# Fv mutants against the Bacillaceae DUF5348 domain-containing protein

Target, DUF5348 domain-containing protein (Bacillaceae): MEYGYMIWSPFDEQWVVRVDQDTHVMQFSMPFDLRIHGHFYEVNLWKDSVWHVFLGGVRFNLSCSEVYRIRLDESTLFFPDIPDENLPF

Starting Fv, VH and VL, each chain numbered sequentially: VH: EVQLQQSGAELVRPGALVKLSCKASGFTITNYGLHWVKQRPEQGLELIGWITRRDLEIIYDPKFQDKASITADTSSNTAYLQLSSLTSEDTAVYYCARAELSTYGYWGQGTTLTVSS VL: DIKMTQSPSSMSASLGESVTITCKASRDTFDMFSWYQQKPWKSPKTLIYYAYKKRDGVPSRFSGSGSGQDYSLTISSLESDDTATYYCLQSYDYSATFGSGTKLELK

Backbone model:
């Protein structure tokens, strides 16, 4: 398990992950642990009009101005990039 | 091959209005953020604003909110920058650029605008 | 707004030398940071993105480093083709900010 940050990129209009000294584009198919109020929840990214996750089944809206602490399996960082046209928007 | 082809140089008088164009080829402009950047020799590079991908919303740097109007024509794959109430401060080279990977991956060749009385 | 301090503003160096250009941001940019080369009358060219990753086709003598607020571009084994102005960019927030530039000339 690796600790990092999930950060909104205004340029790319997508979430970016920084783990150690490396940066990755967040993939929609990648589960990760999101830290909210001192607790980690296993989540996936969702989007309707607002980016959100489900914390134990309860909807939690994300803010693009917030930097989130995350934790993820290092093996998930080697998934192939998804082309832009296949993004779930 | 990705290319951004900008319109030709403009020489205009103060108070006029100008519309610059940026035609994309090798990609669809709705799939990337397309930014406009101003360059003056002593002032460096400044972001003007951009068209968001997919939703085509316009985001302006506050300094250019009342100066610039950014639009796109998806059918011609072309973005436009309109500058109003021109002054000598608007004399610059204007670039369009495609945003990707938190950087500008491709740049247009630039359009020189000269505002002279 | 994130302020960028790029230094030096200009420098001279000899062929084969190594030079380092620095940029300091007023806040953490989380490696949303890039470096550009611009030659006279040309548009900028991307060298480095995500602070340290080289764009395809960029020579191996160019390298980016740093994190947080402090970033550097190093050019090793200088060649005459490296005469240019170099800019950094932070793209972390909506008011993306360029450094003021470093003009590099070879002796």
């Amino acid at each position: 398990m690796e600790y990092g940050y999930m950060i909104w990129s205004p340029f790319d209009e997508q979430w970016v992950v920084r783990v150690d000294q490396d940066t990755h584009v967040m993939q929609f198919s990648m589960p990760f642990d999101l830290r909210i109020h001192g607790h980690f929840y296993e989540v996936n990214l969702w989007k309707d009009s607002v980016w959100h996750v489900f914390l134990g089944g309860v909807r939690f809206n994300l803010s693009c101005s917030e930097v989130y602490r995350i934790r993820l399996d290092e093996s998930t960082l080697f998934f192939p990039d998804i082309p832009d046209e296949n993004l779930p928007f | 091959e990705v290319q951004l082809q900008q319109s030709g140089a403009e020489l205009v008088r103060p108070g006029a209005l100008v519309k610059l164009s940026c035609k994309a080829s090798g990609f669809t402009i709705t799939n990337y953020g397309l930014h406009w950047v101003k360059q003056r020799p002593e002032q460096g590079l400044e972001l003007i604003g951009w068209i968001t991908r997919r939703d085509l919303e316009i985001i302006y740097d506050p300094k250019f909110q009342d100066k610039a109007s950014i639009t796109a024509d998806t059918s011609s794959n072309t973005a436009y920058l309109q500058l109003s109430s021109l002054t000598s401060e608007d004399t610059a080279v204007y670039y369009c650029a495609r945003a990707e990977l938190s950087t500008y991956g491709y740049w247009g060749q630039g359009t020189t605008l000269t505002v002279s009385s | 707004d994130i302020k960028m301090t790029q230094s030096p503003s200009s420098m001279s160096a000899s062929l084969g030398e190594s030079v380092t250009i620095t940029c300091k941001a007023s806040r953490d940019t989380f490696d949303m940071f890039s470096w550009y080369q611009q030659k006279p009358w040309k548009s900028p060219k991307t060298l480095i993105y995500y602070a340290y990753k080289k764009r395809d086709g960029v020579p191996s003598r160019f390298s980016g480093s740093g994190s947080g607020q402090d970033y550097s571009l190093t050019i090793s084994s200088l060649e005459s083709d490296d005469t240019a102005t170099y800019y950094c960019l932070q793209s972390y927030d909506y008011s993306a900010t360029f450094g003021s530039g470093t003009k590099l000339e070879l002796k």

Both the structures and the outcomes on this page are computed by a prediction model, and no experiment has tested them.

## CDR-L1 and CDR-H2: VL M32 and VH R53

The first mutant carries M32R in VL. The mutation is likely, relative to the starting design, detrimental to binding the target, so the starting design remains the incumbent. M32 sits in CDR-L1 and rests against target I7, S9 and V16, a largely nonpolar stretch of strand. With R32 the model cannot place the interface reliably, so the new contacts cannot be read. A charged side chain is probably a poor match for I7 and V16.

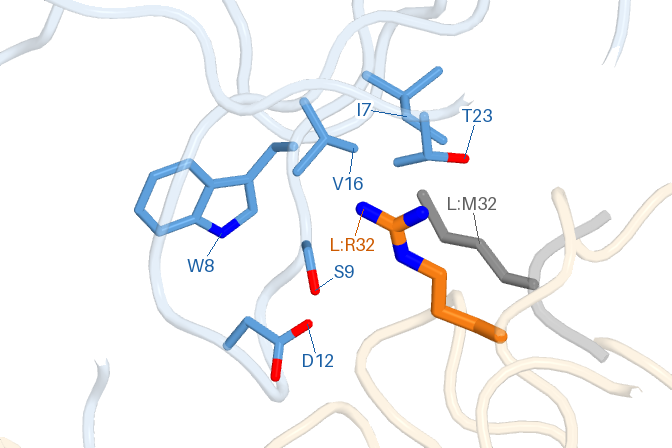
VL M32R, with the old side chain in gray, the new one in orange and target residues including I7, S9 and V16 in blue. Only one of the repeated predictions is pictured each time, with dashes for its possible hydrogen bonds; the discussion ignores those that don't recur across predictions.

The next mutant carries R53T in VH. In this model, R53T appears to leave the binder no better or worse at binding the target, and the incumbent stays. R53, in CDR-H2, has a salt bridge with target D84, side-chain H-bonds to the backbone of D12 and E13, and a backbone H-bond to E13. T53 gives up the salt bridge and the D12 bond, but keeps the backbone H-bond and adds another H-bond to E13. The pose shifts, and VH R54 loses its contact with F89 while VL Y52 loses its packing against Q21. The polar contacts kept at E13 may offset these losses.

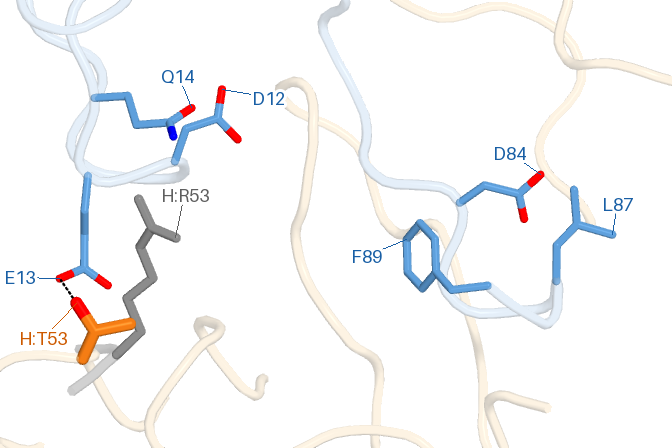
VH R53T, drawn with target residues D12, E13, Q14, D84, L87 and F89.

## CDR-H3 and its surroundings

This mutant carries E100Q in VH, in CDR-H3. The E100Q variant is predicted to bind the target better, and it becomes the incumbent. E100 only grazes target D12, whereas Q100 lies against F89. Nearby, VH R53 gains an H-bond to Q14 and moves its salt bridge from D84 to E85, and VH L101 reaches N86. In exchange, R53 no longer packs against E13, nor R54 against F89. The target is acidic here, with D12, D84 and E85 close by, so removing a negative charge from the binder probably eases repulsion. The mutation is tested alone, so the gain belongs to it.

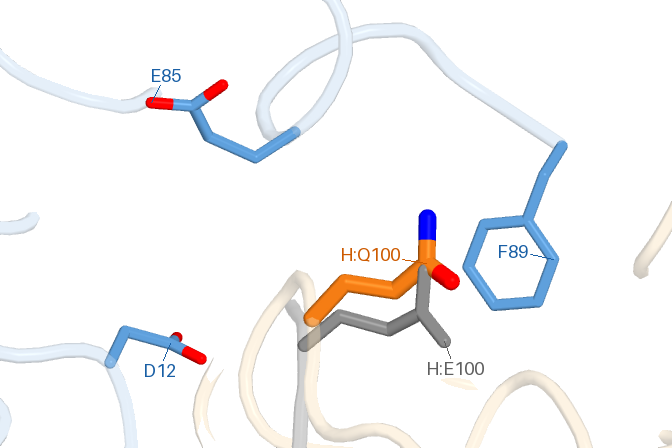
VH E100Q, drawn with target residues D12, E85 and F89.

The next mutant combines T103L in VH with D31Q and K53Y in VL. As a variant of the incumbent, it is predicted to be a far weaker binder of the target, and it is dropped. In the incumbent, T103 touches target F89, D31 forms a salt bridge with R18, and K53 pairs with D22 and H-bonds to the backbone of T23. The mutant's interface is not modelled with enough confidence to say what replaces these contacts. Neither Q31 nor Y53 carries a charge, so both salt bridges must go, which may contribute. The three mutations cannot be told apart.

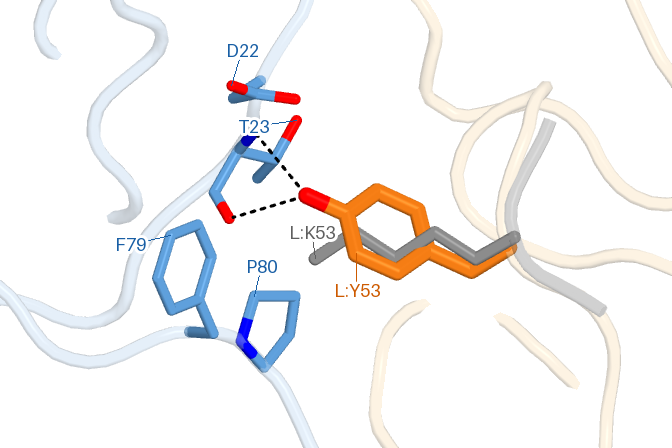
VL K53Y, drawn with target residues D22, T23, F79 and P80.

Another triple mutant, all in VH, carries R53L, T103F and G105V. Following these mutations, the binder is predicted to bind the target far more weakly, and the incumbent stays. L53 keeps the backbone H-bond to target E13 and packs against that residue, but the salt bridge with E85 and the side-chain H-bonds to Q14 and the backbone of D12 and E13 are gone. F103 turns from F89 to I82, and V105 makes only slight contact with P83, where G105 had been near F89. The pose shifts: W50 gains an H-bond to E13, R54 meets K47 and L101 meets I82, while Y32 loses E85, Q100 loses F89 and L101 loses N86. R53T also lacks the salt bridge yet holds level, so the added bulk in CDR-H3 may matter as much as the lost charge. The mutant does not separate them.

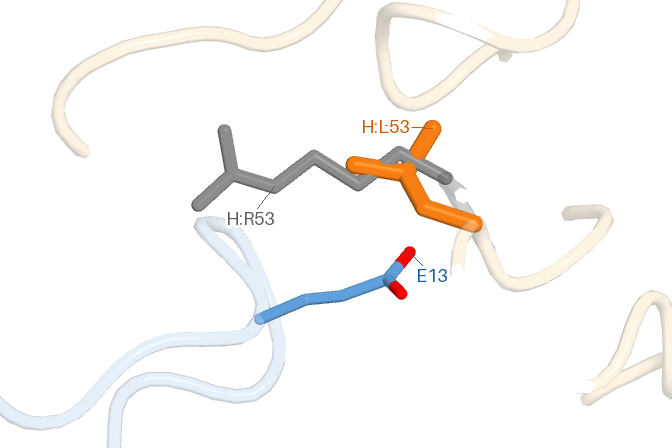
VH R53L, with the old binder laid onto the new pose and target residue E13 drawn.

The next mutant combines Y104L in VH with T29I and Y92F in VL. Where these are made, the binder's predicted affinity climbs, and the mutant becomes the incumbent. L104 meets target F11 just as Y104 did. Position 29 has no steady contact with the target before or after. F92, in CDR-L3, keeps the packing against I7 and adds V67; without tyrosine's hydroxyl, it probably suits this nonpolar pair. Elsewhere, VH W50 reaches F11, VH Y106 reaches F89, and VH S102 exchanges its H-bond to the D12 side chain for one to S9. Credit stays shared among the three mutations.

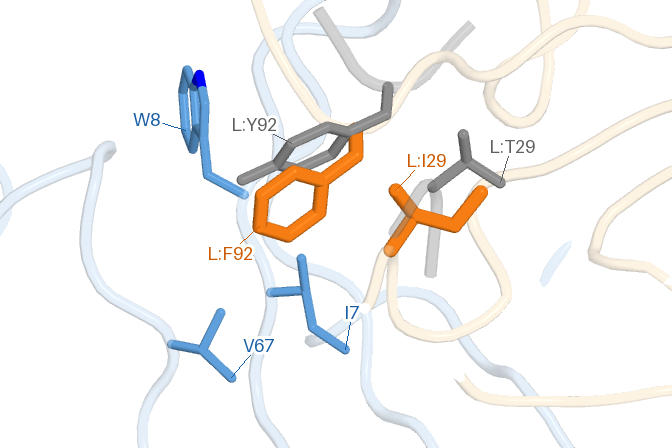
VL Y92F and T29I, drawn with target residues I7, W8 and V67.

## VH R53 and the contacts around D12 and D22

This mutant carries R53K in VH. The mutation is likely, relative to the incumbent, neutral for binding the target, and it is not carried forward. K53 keeps the side-chain H-bond to the backbone of target D12 and the backbone H-bond to E13. It loses the side-chain H-bond to E13's backbone but packs against that residue. VH S102 regains an H-bond to D12, while VH Y32 loses E85. Lysine keeps the positive charge, which probably helps it stand in for arginine here.

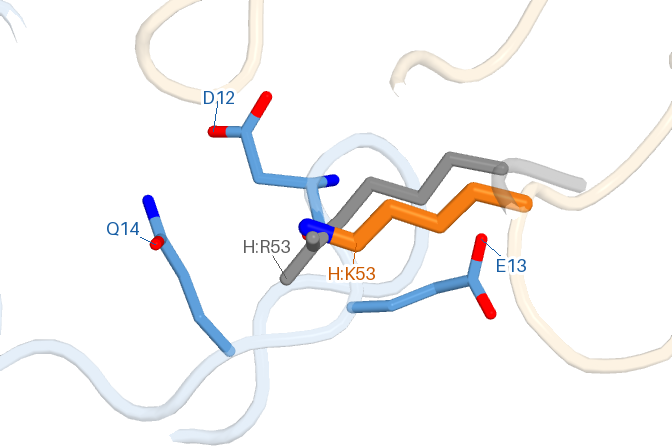
VH R53K, drawn with target residues D12, E13 and Q14.

The next mutant combines L101F and L104K in VH with Y52R in VL. In this model, the set appears to leave the binder far worse at binding the target, and the incumbent stays. L101 has a backbone H-bond to target D12 and packs against I82 and F89; L104 covers F11. Y52, in CDR-L2, H-bonds to D22 and to the backbone of Q21, D22 and T23. None of the three replacements has a dependable modelled position. A lysine facing aromatic F11 is a likely mismatch, but the mutant does not isolate it.

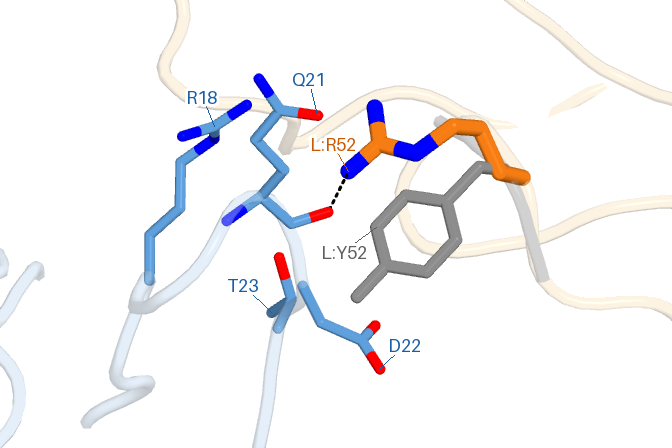
VL Y52R, drawn with target residues R18, Q21, D22 and T23.

## The F89 end and VH R98

This mutant carries Y49F in VL. It is predicted to bind the target about as well, and the incumbent stays. Y49 is a framework residue that packs against target F89, and F49 does the same. The aromatic ring seems to be enough here, with the hydroxyl adding little.

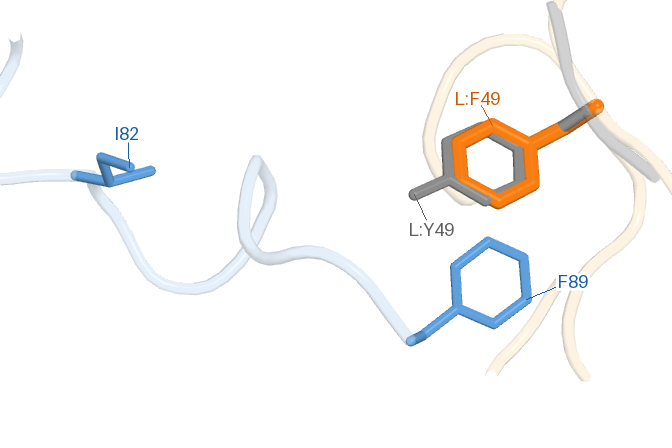
VL Y49F, drawn with target residues I82 and F89.

The next mutant combines R98K in VH with Y50W and S91D in VL. As a variant of the incumbent, it is predicted to be a weaker binder of the target, and it is dropped. R98 H-bonds to target N86, while K98 has no steady contact. W50 keeps T23 and adds V16 and V25, and D91 still lies against F11. VH S102 also gains an H-bond to D12. The additional contacts do not bring a better outcome; a negative charge set against F11 may be part of the reason, though the mutations are not separated.

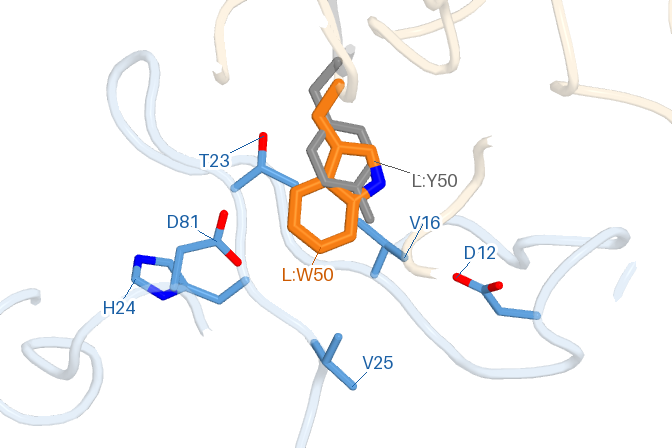
VL Y50W, drawn with target residues D12, V16, T23, H24, V25 and D81.

This mutant carries D56P in VL. Following D56P, the binder is predicted to bind the target as strongly as before, and the incumbent stays. D56, in CDR-L2, shares a backbone-to-backbone H-bond with target F89 and packs against it. P56 retains only the packing, which appears to suffice.

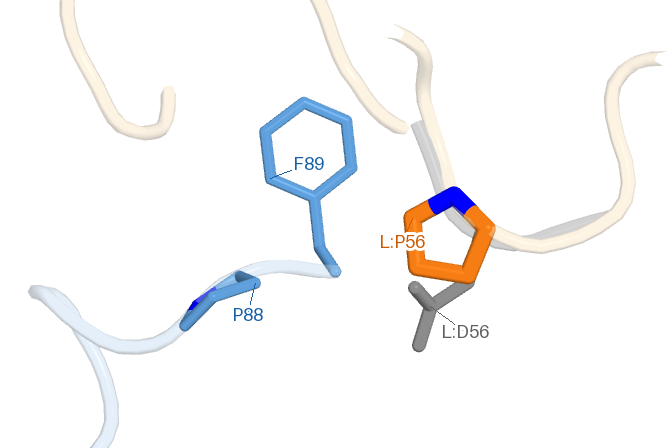
VL D56P, drawn with target residues P88 and F89.

The next mutant carries R98T in VH. Where R98T is made, the binder's predicted affinity is preserved, and the incumbent stays. The H-bond to target N86 disappears, and T98 only brushes L87. VH V2 and F27 now pack against L87, and Y32 H-bonds to the backbone of E85. Against that, R53 loses its H-bond to the backbone of D12, S102 its bond to S9, and Y106 its contact with F89. The N86 bond therefore looks dispensable, and its loss alone is unlikely to explain the R98K triple mutant.

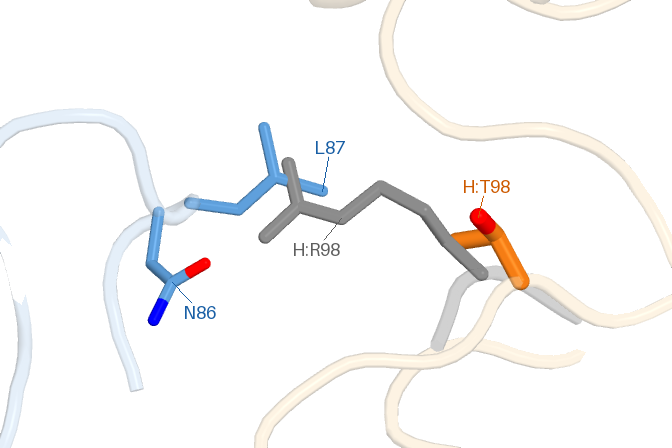
VH R98T, drawn with target residues N86 and L87.

## CDR-L1 and the outer contacts

This mutant combines F27K in VH with Y49M and Y94I in VL. The set is likely, relative to the incumbent, detrimental to binding the target, and it is dropped. Position 27 has no steady contact either way. M49 loses target F89, and I94 gives up Y94's H-bond to W8 and most of its packing against P10. The pose shifts, with VH R53 meeting E13 and VL Y52 meeting R18, while VH Y32, W50 and Q100 lose E85, F11 and F89. Since Y49F holds level, losing the aromatic ring at 49 is one plausible cause.

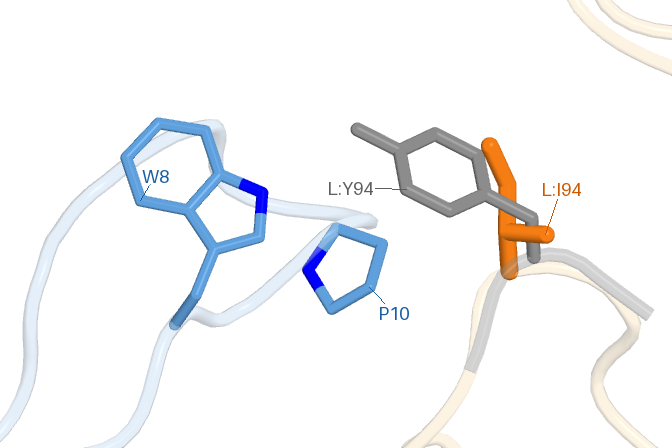
VL Y94I, drawn with target residues W8 and P10.

The next mutant combines E57N in VH with D31G and M32F in VL. In this model, the set appears to leave the binder better at binding the target, and it becomes the incumbent. Position 57 has no steady contact before or after. G31 gives up the salt bridge with target R18, although VL F30 gains a backbone H-bond to that residue. F32 keeps S9 and V16 and adds I7, and its nonpolar ring probably suits this surface. VL K53 loses its salt bridge with D22 and its H-bond to the backbone of T23, and Y52 also loses a bond there. The three mutations share the credit.

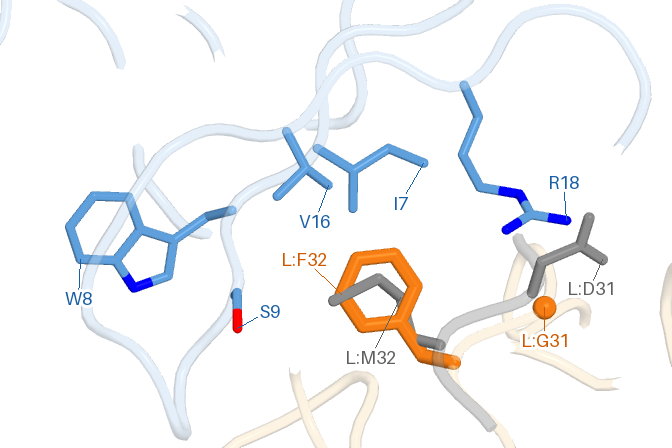
VL M32F and D31G, drawn with target residues I7, W8, S9, V16 and R18.

This mutant combines L101H and T103S in VH with Y94T in VL. It is predicted to bind the target about as well, and the incumbent stays. H101 keeps the backbone H-bond to target D12 but loses N86 and F89. S103 merely grazes F11, and T94 loses the bond to W8 and most of P10. VH Q100 and Y106 and VL Y49 also leave F89, while VH R53 gains E13 and R54 gains F89. So many losses with no change in outcome are not explained by the contacts.

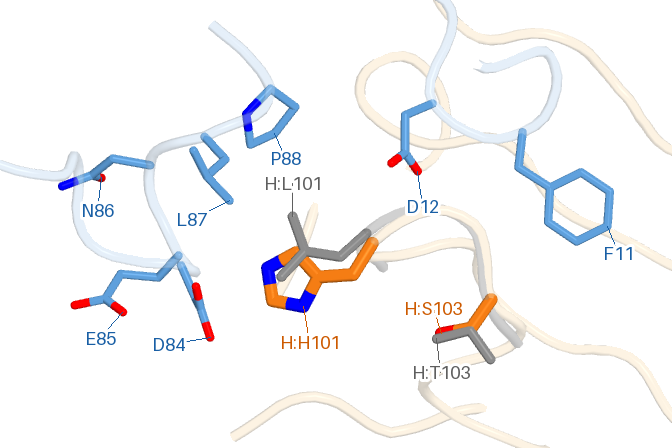
VH L101H and T103S, drawn with target residues F11, D12, N86, L87 and others nearby.

The next mutant combines T52Q in VH with Y50L and R55Y in VL. As a variant of the incumbent, it is predicted to be a weaker binder of the target, and it is dropped. Q52 still packs against target E13, and L50 against T23. R55 leaves F89, and Y55 has only slight contact with E85. The pose shifts: VH S102 gains an H-bond to D12, but Y32 loses E85, and Q100 and Y106 lose F89. Losing R55's positive charge near the acidic end of the target may contribute, but this is not isolated.

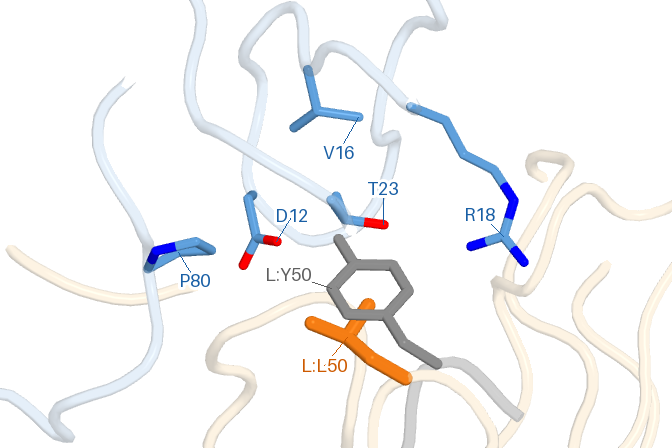
VL Y50L, drawn with target residues D12, V16, R18, T23 and P80.

## The final complex

The best design overall is the mutant that added E57N, D31G and M32F. It also carries E100Q and Y104L in VH and T29I and Y92F in VL, and it is predicted to be far better than the starting design.

Final Fv, VH and VL: VH: EVQLQQSGAELVRPGALVKLSCKASGFTITNYGLHWVKQRPEQGLELIGWITRRDLNIIYDPKFQDKASITADTSSNTAYLQLSSLTSEDTAVYYCARAQLSTLGYWGQGTTLTVSS VL: DIKMTQSPSSMSASLGESVTITCKASRDIFGFFSWYQQKPWKSPKTLIYYAYKKRDGVPSRFSGSGSGQDYSLTISSLESDDTATYYCLQSFDYSATFGSGTKLELK

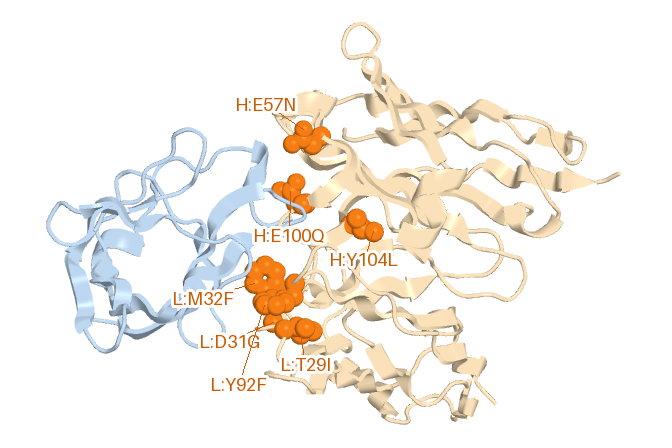
The whole final complex, with the target in pale blue, the binder in pale orange and the side chains that differ from the start as orange spheres.

## What this target wants from a binder

The predictions favor a binder that covers target F11 and F89, lines the I7, V16 and V67 surface with nonpolar side chains, and avoids extra negative charge near D12, D84 and E85.

On VH, position 100 favors neutral, polar Q over acidic E, the clearest single lesson here. Position 53 accepts R, K or T, while L appears only in a much weaker triple mutant. L104 suits F11, and K is best avoided there, with some doubt because it was never tested alone. R98 can be replaced by T.

On VL, position 32 wants a nonpolar side chain: R alone is harmful, and F is part of a better mutant. F92 fits I7 and V67. Position 49 favors an aromatic ring, Y or F, with M doubtful. Position 56 tolerates P. The salt bridge from D31 to R18 is not essential, since G31 belongs to the best design. Keeping Y50, Y52, R55 and S91 is the cautious choice, as their replacements appear only in weaker combinations.